Researcher: The surface this antibody Fv covers, on a DUF1878 family protein from Bacillaceae, takes in a helix, the following loop, the start of the next helix and the chain's tail.

The target is: MEAIHKRLDKIEFHMRLLAKMKEEGEYPFYRMVIEQGLTEEELIEVYKLCAEVNKKMHEQVEEGLLSRSSLLTHFVGMLNIKLDPLSTIRAIQAQEKLYQELMETLLKVSPYR

The starting design is: VH: QVQLQESGPGLVKPSETLSLTCTVSGFIVSSYNWHWVRQAPGKGLEWLGVIQTSGSTSYNTPFTSRLTISVDTSKNQFSLKLSSVTAADTAVYYCARQYQRAFDHWGQGTLVTVSS VL: EIVLTQSPDFQSVTPKEKVTITCRASQSVGILLHWYQQKPDQSPKLLIKHINILESGIPSRFSGSGSGTDFTLTINSLEAEDAATYYCQQFSKFPVTFGQGTKLEIK

Predicted complex (target, then binder):
């Protein structure tokens, strides 16, 4: 009974994402969210992580102390474990203009180049 | 001081359900992701599954139909149930804490033997 | 599923010598490659996370290197207490997988 409520919430969220994909073109990150079965709360936490690491990146740049490897360690260590980090970085880079610079910075670290 | 301790029956009959509990000290069980890993005698490590802080579970492919991982926040514990066991499920079972996608704390392990 | 293949499976080593253990992944694991030490009848212990970050309390003779699919654990001056089985592990993709292990013994 209680599990059904959670399932319906997730279905409604996935239907909203599908409607966006149909109207506005390709959304590779939303496709990952659907395929890996993320809830809305889990998606919100991914975007919070992006915002936190993005803020840290800009602070480091302003201080002249940019450490790409520390940003990558933070992002991949905290990323929801349903999501593969490399594929997620590429998908967010392709979909989210706000985080395009961050994702480019993360992709410059040796294992992901 | 973090400590993880596995507990449960050391002997389980074939076709029955293996049930283990990991008791967590020093951390709140609802604040971390928790894993089960096993090791057959003389063999390597095999990941079984995880329960996330959200309650979401993910299981290794061979176990998706037989494995259940759950959390009891009132007892600060998480548990494993593996149904329909065979001799191939004889192993040492470890619980582990996830930190930065690595396993930084492990229980001491408990041997479970499946034998008729 | 990402397969991790360690080399060698077994090595008998003289104290104070340098030891190298390799781990090869069937596809890229990014930085999510870790090393564990397991002594007989003990739980695994995390030595190195994220390729090259040494865990607190692990001696500096241990180091990790590599990228993408090819990784190395190095013990620069082997001590008797380092006799153990060593496992690499990836957590880039589910299922989480381990290498088959490398057993080190003292000559």
């Amino acid at each position: 009974m209680e599990a059904i409520h959670k399932r319906l919430d997730k279905i409604e969220f996935h239907m909203r994402l599908l409607a966006k994909m149909k109207e506005e073109g390709e959304y590779p990150f939303y496709r990952m969210v659907i395929e890996q079965g993320l809830t809305e709360e889990e998606l919100i936490e991914v975007y919070k992580l992006c915002a936190e690491v993005n803020k840290k990146m800009h602070e480091q740049v302003e201080e002249g102390l940019l450490s790409r490897s520390s940003l990558l360690t933070h992002f991949v260590g905290m990323l929801n474990i349903k999501l593969d980090p490399l594929s997620t970085i590429r998908a967010i880079q392709a979909q989210e203009k706000l985080y395009q610079e961050l994702m480019e910075t993360l992709l410059k670290v040796s294992p992901y180049r | 001081q973090v400590q993880l301790q596995e507990s449960g029956p050391g002997l389980v009959k074939p076709s029955e359900t293996l049930s283990l509990t990991c008791t967590v000290s020093g951390f709140i069980v609802s604040s971390y992701n928790w894993h089960w890993v096993r090791q057959a005698p003389g063999k390597g490590l095999e990941w079984l599954g995880v329960i996330q802080t959200s309650g979401s579970t993910s299981y290794n492919t061979p176990f998706t139909s037989r494995l259940t991982i759950s959390v009891d926040t009132s007892k600060n514990q998480f548990s494993l149930k593996l149904s329909s066991v065979t001799a191939a499920d004889t192993a040492v079972y470890y619980c582990a804490r996830q930190y930065q996608r690595a396993f930084d704390h492990w229980g001491q392990g408990t041997l479970v033997t499946v034998s008729s | 599923e990402i397969v991790l293949t360690q080399s060698p499976d077994f090595q008998s080593v003289t104290p104070k010598e340098k030891v190298t253990i390799t781990c090869r992944a069937s596809q890229s694991v990014g930085i999510l490659l870790h090393w564990y030490q397991q002594k007989p009848d003990q739980s695994p212990k995390l030595l190195i996370k994220h390729i090259n970050i040494l865990e607190s309390g692990i001696p500096s003779r241990f180091s990790g290197s590599g990228s993408g699919t090819d990784f190395t654990l190095t013990i620069n001056s082997l001590e008797a207490e380092d006799a153990a089985t060593y496992y690499c592990q990836q957590f880039s993709k589910f299922p989480v997988t381990f290498g088959q292990g490398t057993k080190l013994e003292i000559k």

How do they meet?

Modeller: Every binding effect we discuss, like every structure, is computed rather than measured. Numbering is sequential along each chain; binder residues carry VH or VL, and the rest are the target's. VH R101 hydrogen-bonds to the backbone where helix becomes loop, both chains gather around I81, and CDR-L1 lies against V76 and its neighbours.

Researcher: What does VL K93D do in the first round?

Modeller: VL K93, in CDR-L3, rests against D84. With aspartate, the variant ranks far lower than the start, which remains the running best. No reliable bound structure emerges, but repulsion between neighbouring carboxylates is a plausible cause.

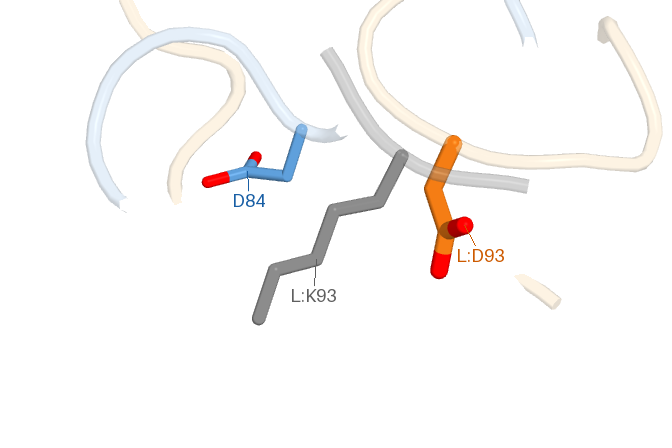
VL K93D beside target D84, with the old side chain gray, the new one orange and the target blue. Dashes in these pictures mark polar contacts in a single prediction; only those that persist from model to model count as bonds in the text.

Researcher: And VH R101W with VL F94L?

Modeller: VH R101, in CDR-H3, bonds to the backbone of V76, L79, N80 and L83, while VL F94, in CDR-L3, touches I81 and K82. The pair is predicted to destabilize the complex greatly and is dropped. Its placement is uncertain. Tryptophan probably cannot replace arginine's fan of hydrogen bonds, though neither mutation is isolated.

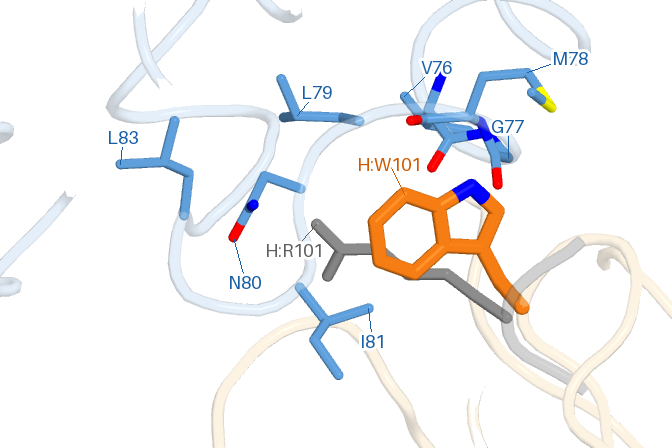
VH R101W laid onto the earlier design's pose, near target V76, L79, N80 and L83.

Researcher: What about VH Q100Y?

Modeller: VH Q100, in CDR-H3, only grazes G77. The mutation is expected to enhance affinity and joins the running best. Tyrosine lies against T73, H74, G77 and M78 and hydrogen-bonds to H74. Lacking a side chain, G77 probably leaves room for a ring to settle on the helix.

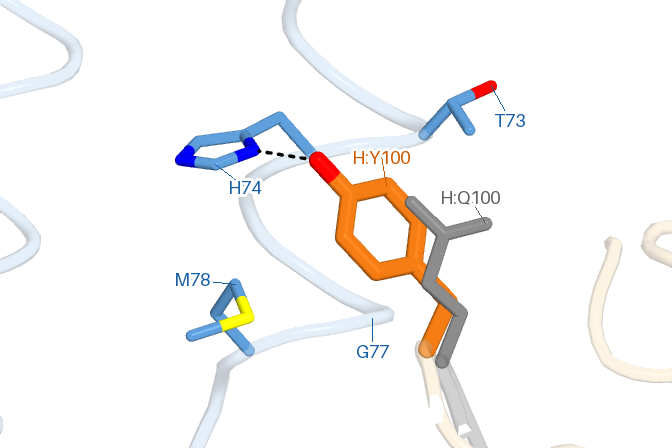
VH Q100Y with target T73, H74, G77 and M78.

Researcher: How do VH R101Q and VL S28K fare together?

Modeller: VH R101 makes its backbone bonds and touches G77, I81 and P85; VL S28, in CDR-L1, has no consistent contact. This is a far poorer predicted binder than the running best, with no dependable pose. I suspect the shorter, neutral glutamine cannot span those backbone carbonyls, although the lysine may contribute.

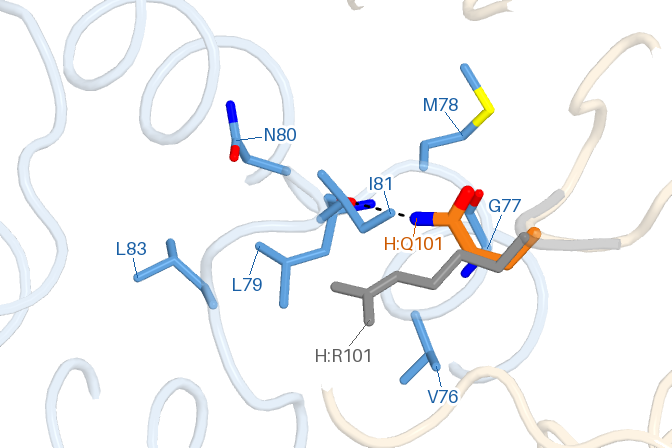
VH R101Q with target V76, L79, N80 and L83.

Researcher: What happens with VH V50M?

Modeller: VH V50, in CDR-H2, sits against I81. Methionine is inferior by the score, so valine stays. It still reaches I81, but VH R101 loses its bonds to V76 and L79 while gaining one to G77, and VL L32 leaves P85. The longer side chain may nudge the interface out of register.

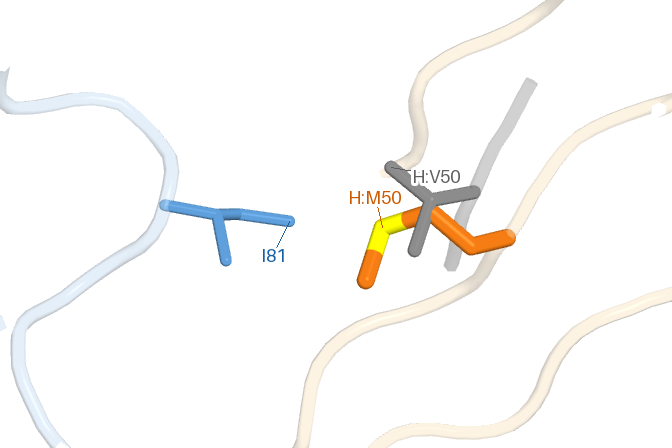
VH V50M beside target I81.

Researcher: And VL S92N with VL K93R?

Modeller: Both original CDR-L3 residues meet D84, the serine through a hydrogen bond and the lysine through packing. The variant ranks higher, and both mutations carry forward. Asparagine keeps the hydrogen bond, and arginine forms a salt bridge with D84. That charge pairing is a likely reason and fits the aspartate result, but the credit cannot be divided.

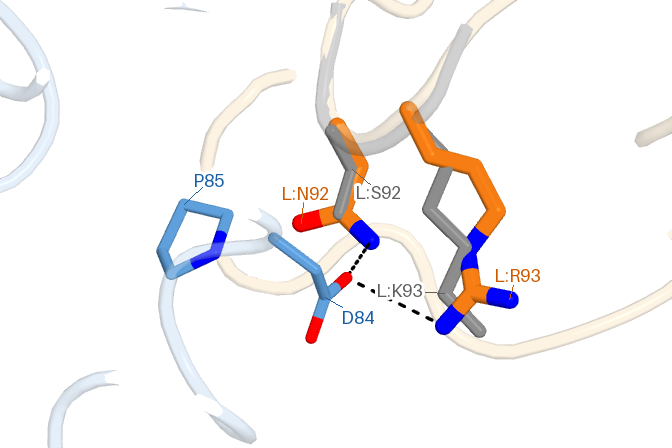
VL S92N and VL K93R with target D84 and P85.

Researcher: What follows from VH Y100E with VL I31L?

Modeller: VH Y100 covers the helix around G77, and VL I31, in CDR-L1, touches L72, T73, V76 and P111. These mutations are expected to reduce affinity, so the running best stands. Glutamate keeps only G77, and leucine loses T73. Giving up the ring's packing and its H74 bond may be the larger cost.

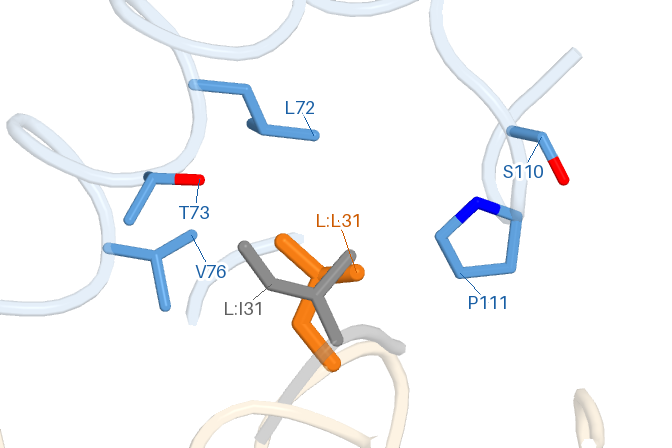
VL I31L with target L72, T73, V76 and P111.

Researcher: How about VH Q52D with VL L32F?

Modeller: VH Q52, in CDR-H2, contacts I81, and VL L32, in CDR-L1, contacts V76 and P85. The combination is far inferior to the running best by the score. It cannot be placed with confidence, so explanations are tentative: a charge beside hydrophobic I81, crowding by phenylalanine, or both.

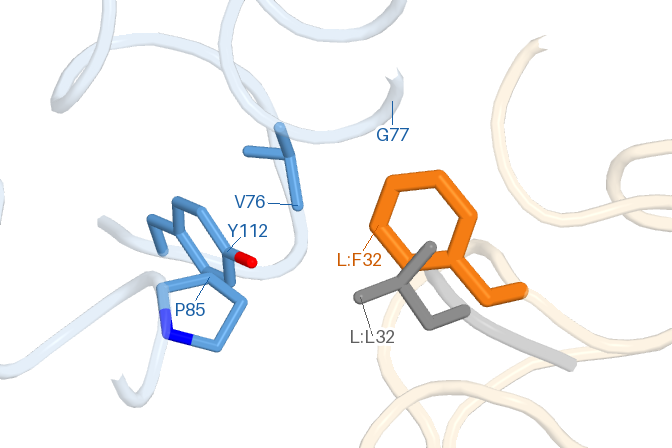
VL L32F with target V76, G77, P85 and Y112.

Researcher: And VH Y100F with VL F91W?

Modeller: VH Y100 lies on the helix and bonds to H74, while VL F91, in CDR-L3, borders I81. The variant ranks far lower and is set aside. Phenylalanine retains T73, G77 and M78 but loses H74; tryptophan still meets I81. The missing hydroxyl could be responsible, as could extra bulk beside I81.

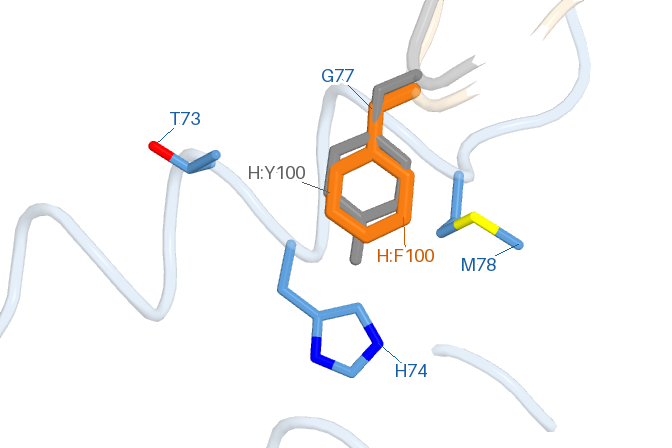
VH Y100F with target T73, H74, G77 and M78.

Researcher: What do VH V50I and VL L32I do?

Modeller: VH V50 leans on I81, and VL L32 on V76 and P85. The pair is predicted to destabilize the complex severely, so neither is kept. VL I32 holds its contacts, but VH I50 only brushes I81. VH S54 loses its bond to E42, and VH R101 trades its L79 bond for one to I81. Exact shape seems to matter at one or both sites, even between similar hydrophobic residues.

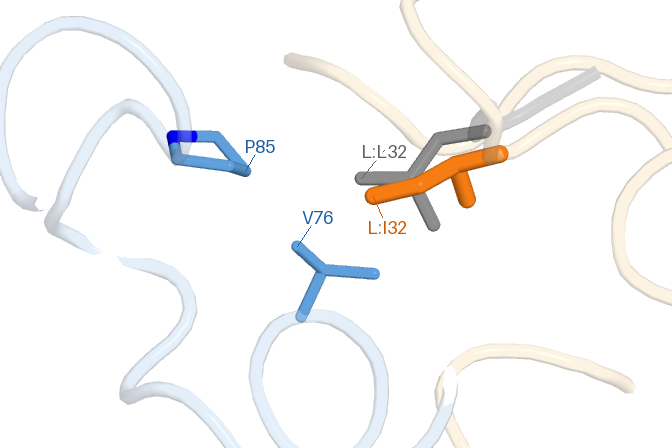
VL L32I with target V76 and P85.

Researcher: What about VL G30F with VL F94L?

Modeller: VL G30, in CDR-L1, skims P111 and Y112, and VL F94 touches I81. This is a better predicted binder and becomes the running best. VL F30 reaches L72, V76, P85, L86, S110 and Y112, and VL L94 keeps I81, though VH R101 slips off it. Covering that largely hydrophobic patch may help, but neither mutation is tested alone.

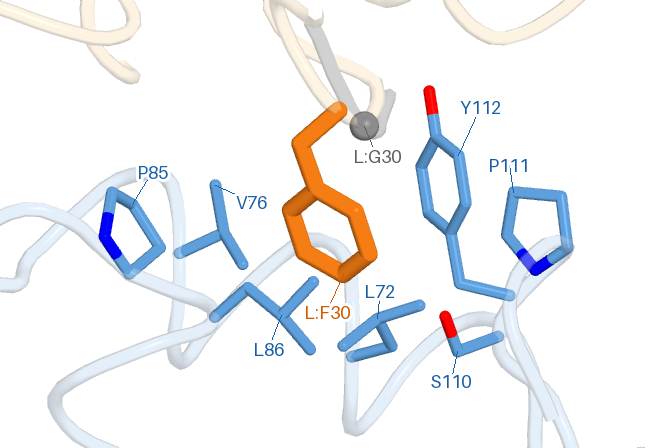
VL G30F with target L72, V76, P85, L86 and Y112.

Researcher: How does VL S28T compare?

Modeller: In the running best, VL S28 hydrogen-bonds to Y112. Threonine ranks about the same, so serine stays. The new residue merely grazes Y112, while VH R101 regains I81. That peripheral bond may be worth little, or its loss may be offset.

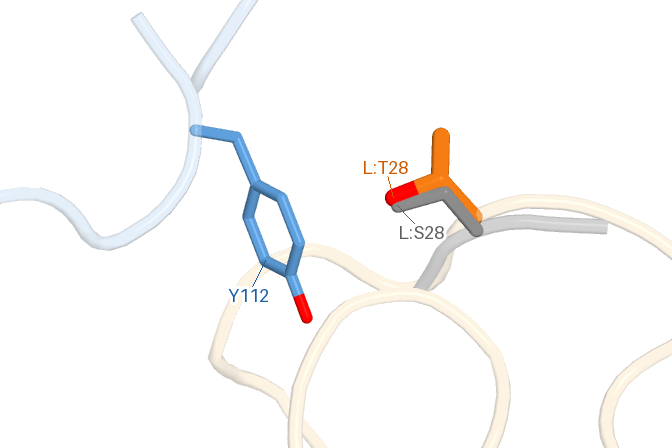
VL S28T beside target Y112.

Researcher: And VH S56Y?

Modeller: VH S56, in CDR-H2, hydrogen-bonds to K82. Expected affinity is essentially unchanged, and the mutation is not adopted. Tyrosine rests against K82 instead, apparently exchanging a polar contact for packing of similar value.

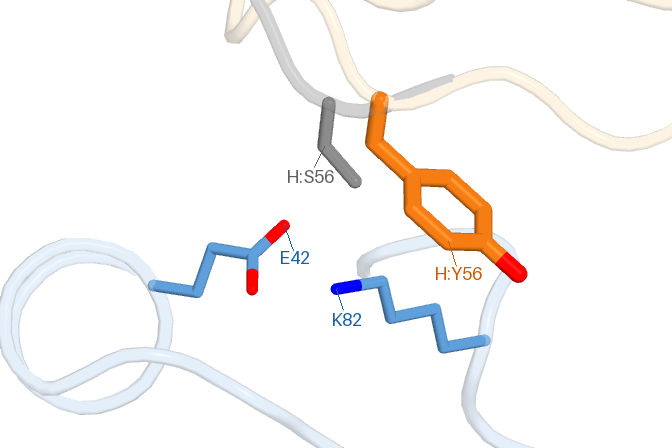
VH S56Y with target E42 and K82.

Researcher: What does VH Q52Y do?

Modeller: VH Q52 now bonds to N80 as well as touching I81. The variant is about level by the score, leaving the running best in place. Tyrosine contacts I81 and K82 without the N80 bond, VH S56 loses its K82 bond, and VH Q98 picks up I81. The gains and losses plausibly cancel.

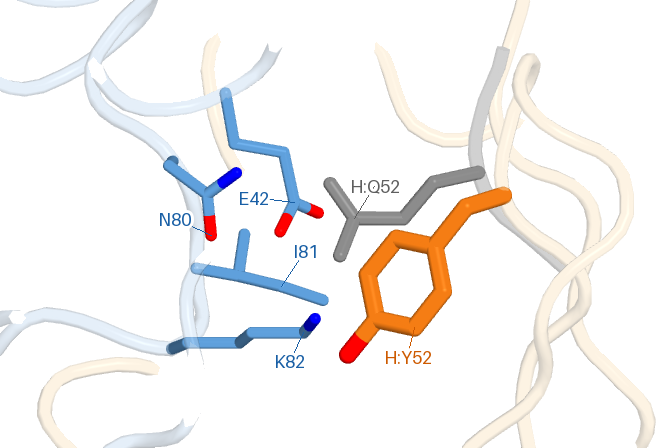
VH Q52Y with target E42, N80, I81 and K82.

Researcher: And VL F30L?

Modeller: VL F30 spans the patch from L72 and V76 to P85, L86 and the tail. Leucine gives a comparable predicted binder, and phenylalanine stays. Leucine touches only P111, while VH R101 gains I81 and VL I31 gains T73. The contacts don't readily explain the tie, which cautions against crediting the ring's broad coverage for the earlier gain.

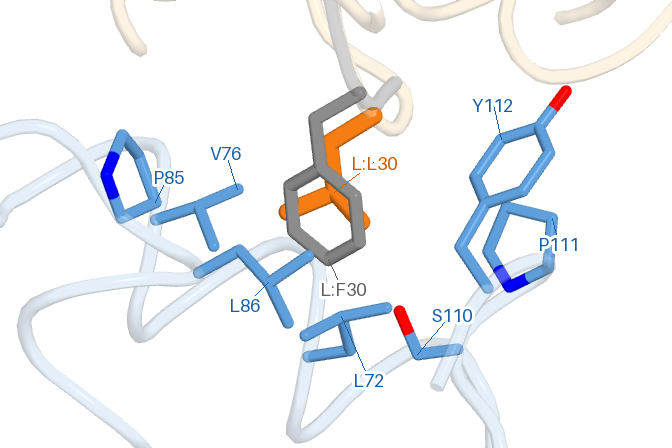
VL F30L with target L72, V76, P85, P111 and Y112.

Researcher: Which design ranks highest overall?

Modeller: The one combining VH Q100Y with VL G30F, VL S92N, VL K93R and VL F94L. It ranks far higher than the start, and its interface is predicted with confidence.

Its sequence is: VH: QVQLQESGPGLVKPSETLSLTCTVSGFIVSSYNWHWVRQAPGKGLEWLGVIQTSGSTSYNTPFTSRLTISVDTSKNQFSLKLSSVTAADTAVYYCARQYYRAFDHWGQGTLVTVSS VL: EIVLTQSPDFQSVTPKEKVTITCRASQSVFILLHWYQQKPDQSPKLLIKHINILESGIPSRFSGSGSGTDFTLTINSLEAEDAATYYCQQFNRLPVTFGQGTKLEIK

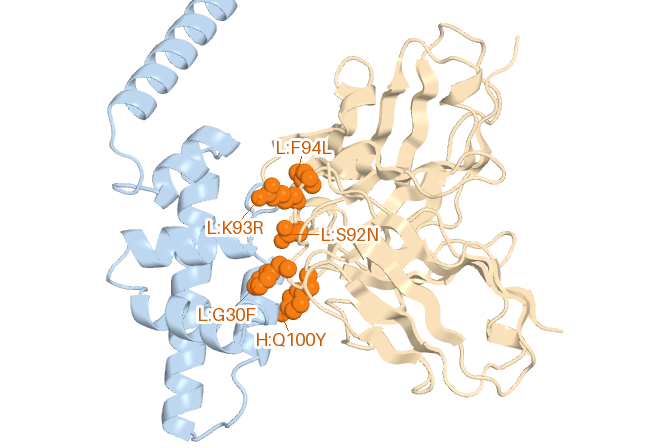
The whole final complex, with the target pale blue, the binder pale orange and side chains that differ from the start as orange spheres.

Researcher: So what does this target want from a binder?

Modeller: The predictions favor arginine at VH 101, bonding to the backbone at the helix end, and tyrosine at VH 100, covering G77 and bonding to H74. Opposite D84, they favor a hydrogen-bonding asparagine at VL 92 together with a positive arginine at VL 93. Around I81, the preferred lining is hydrophobic and closely fitted: VH V50, VL F91 and VL L94. VL I31 and VL L32 cover V76, with either phenylalanine or leucine nearby at VL 30. There is also latitude for threonine at VL 28, and for tyrosine at VH 52 or VH 56.

They disfavor an acid facing D84 and methionine at VH 50. On the less direct evidence of paired mutations, they also argue against replacing VH R101 or VH Y100, placing aspartate at VH 52, enlarging VL F91, or reshaping VH V50 and VL L32.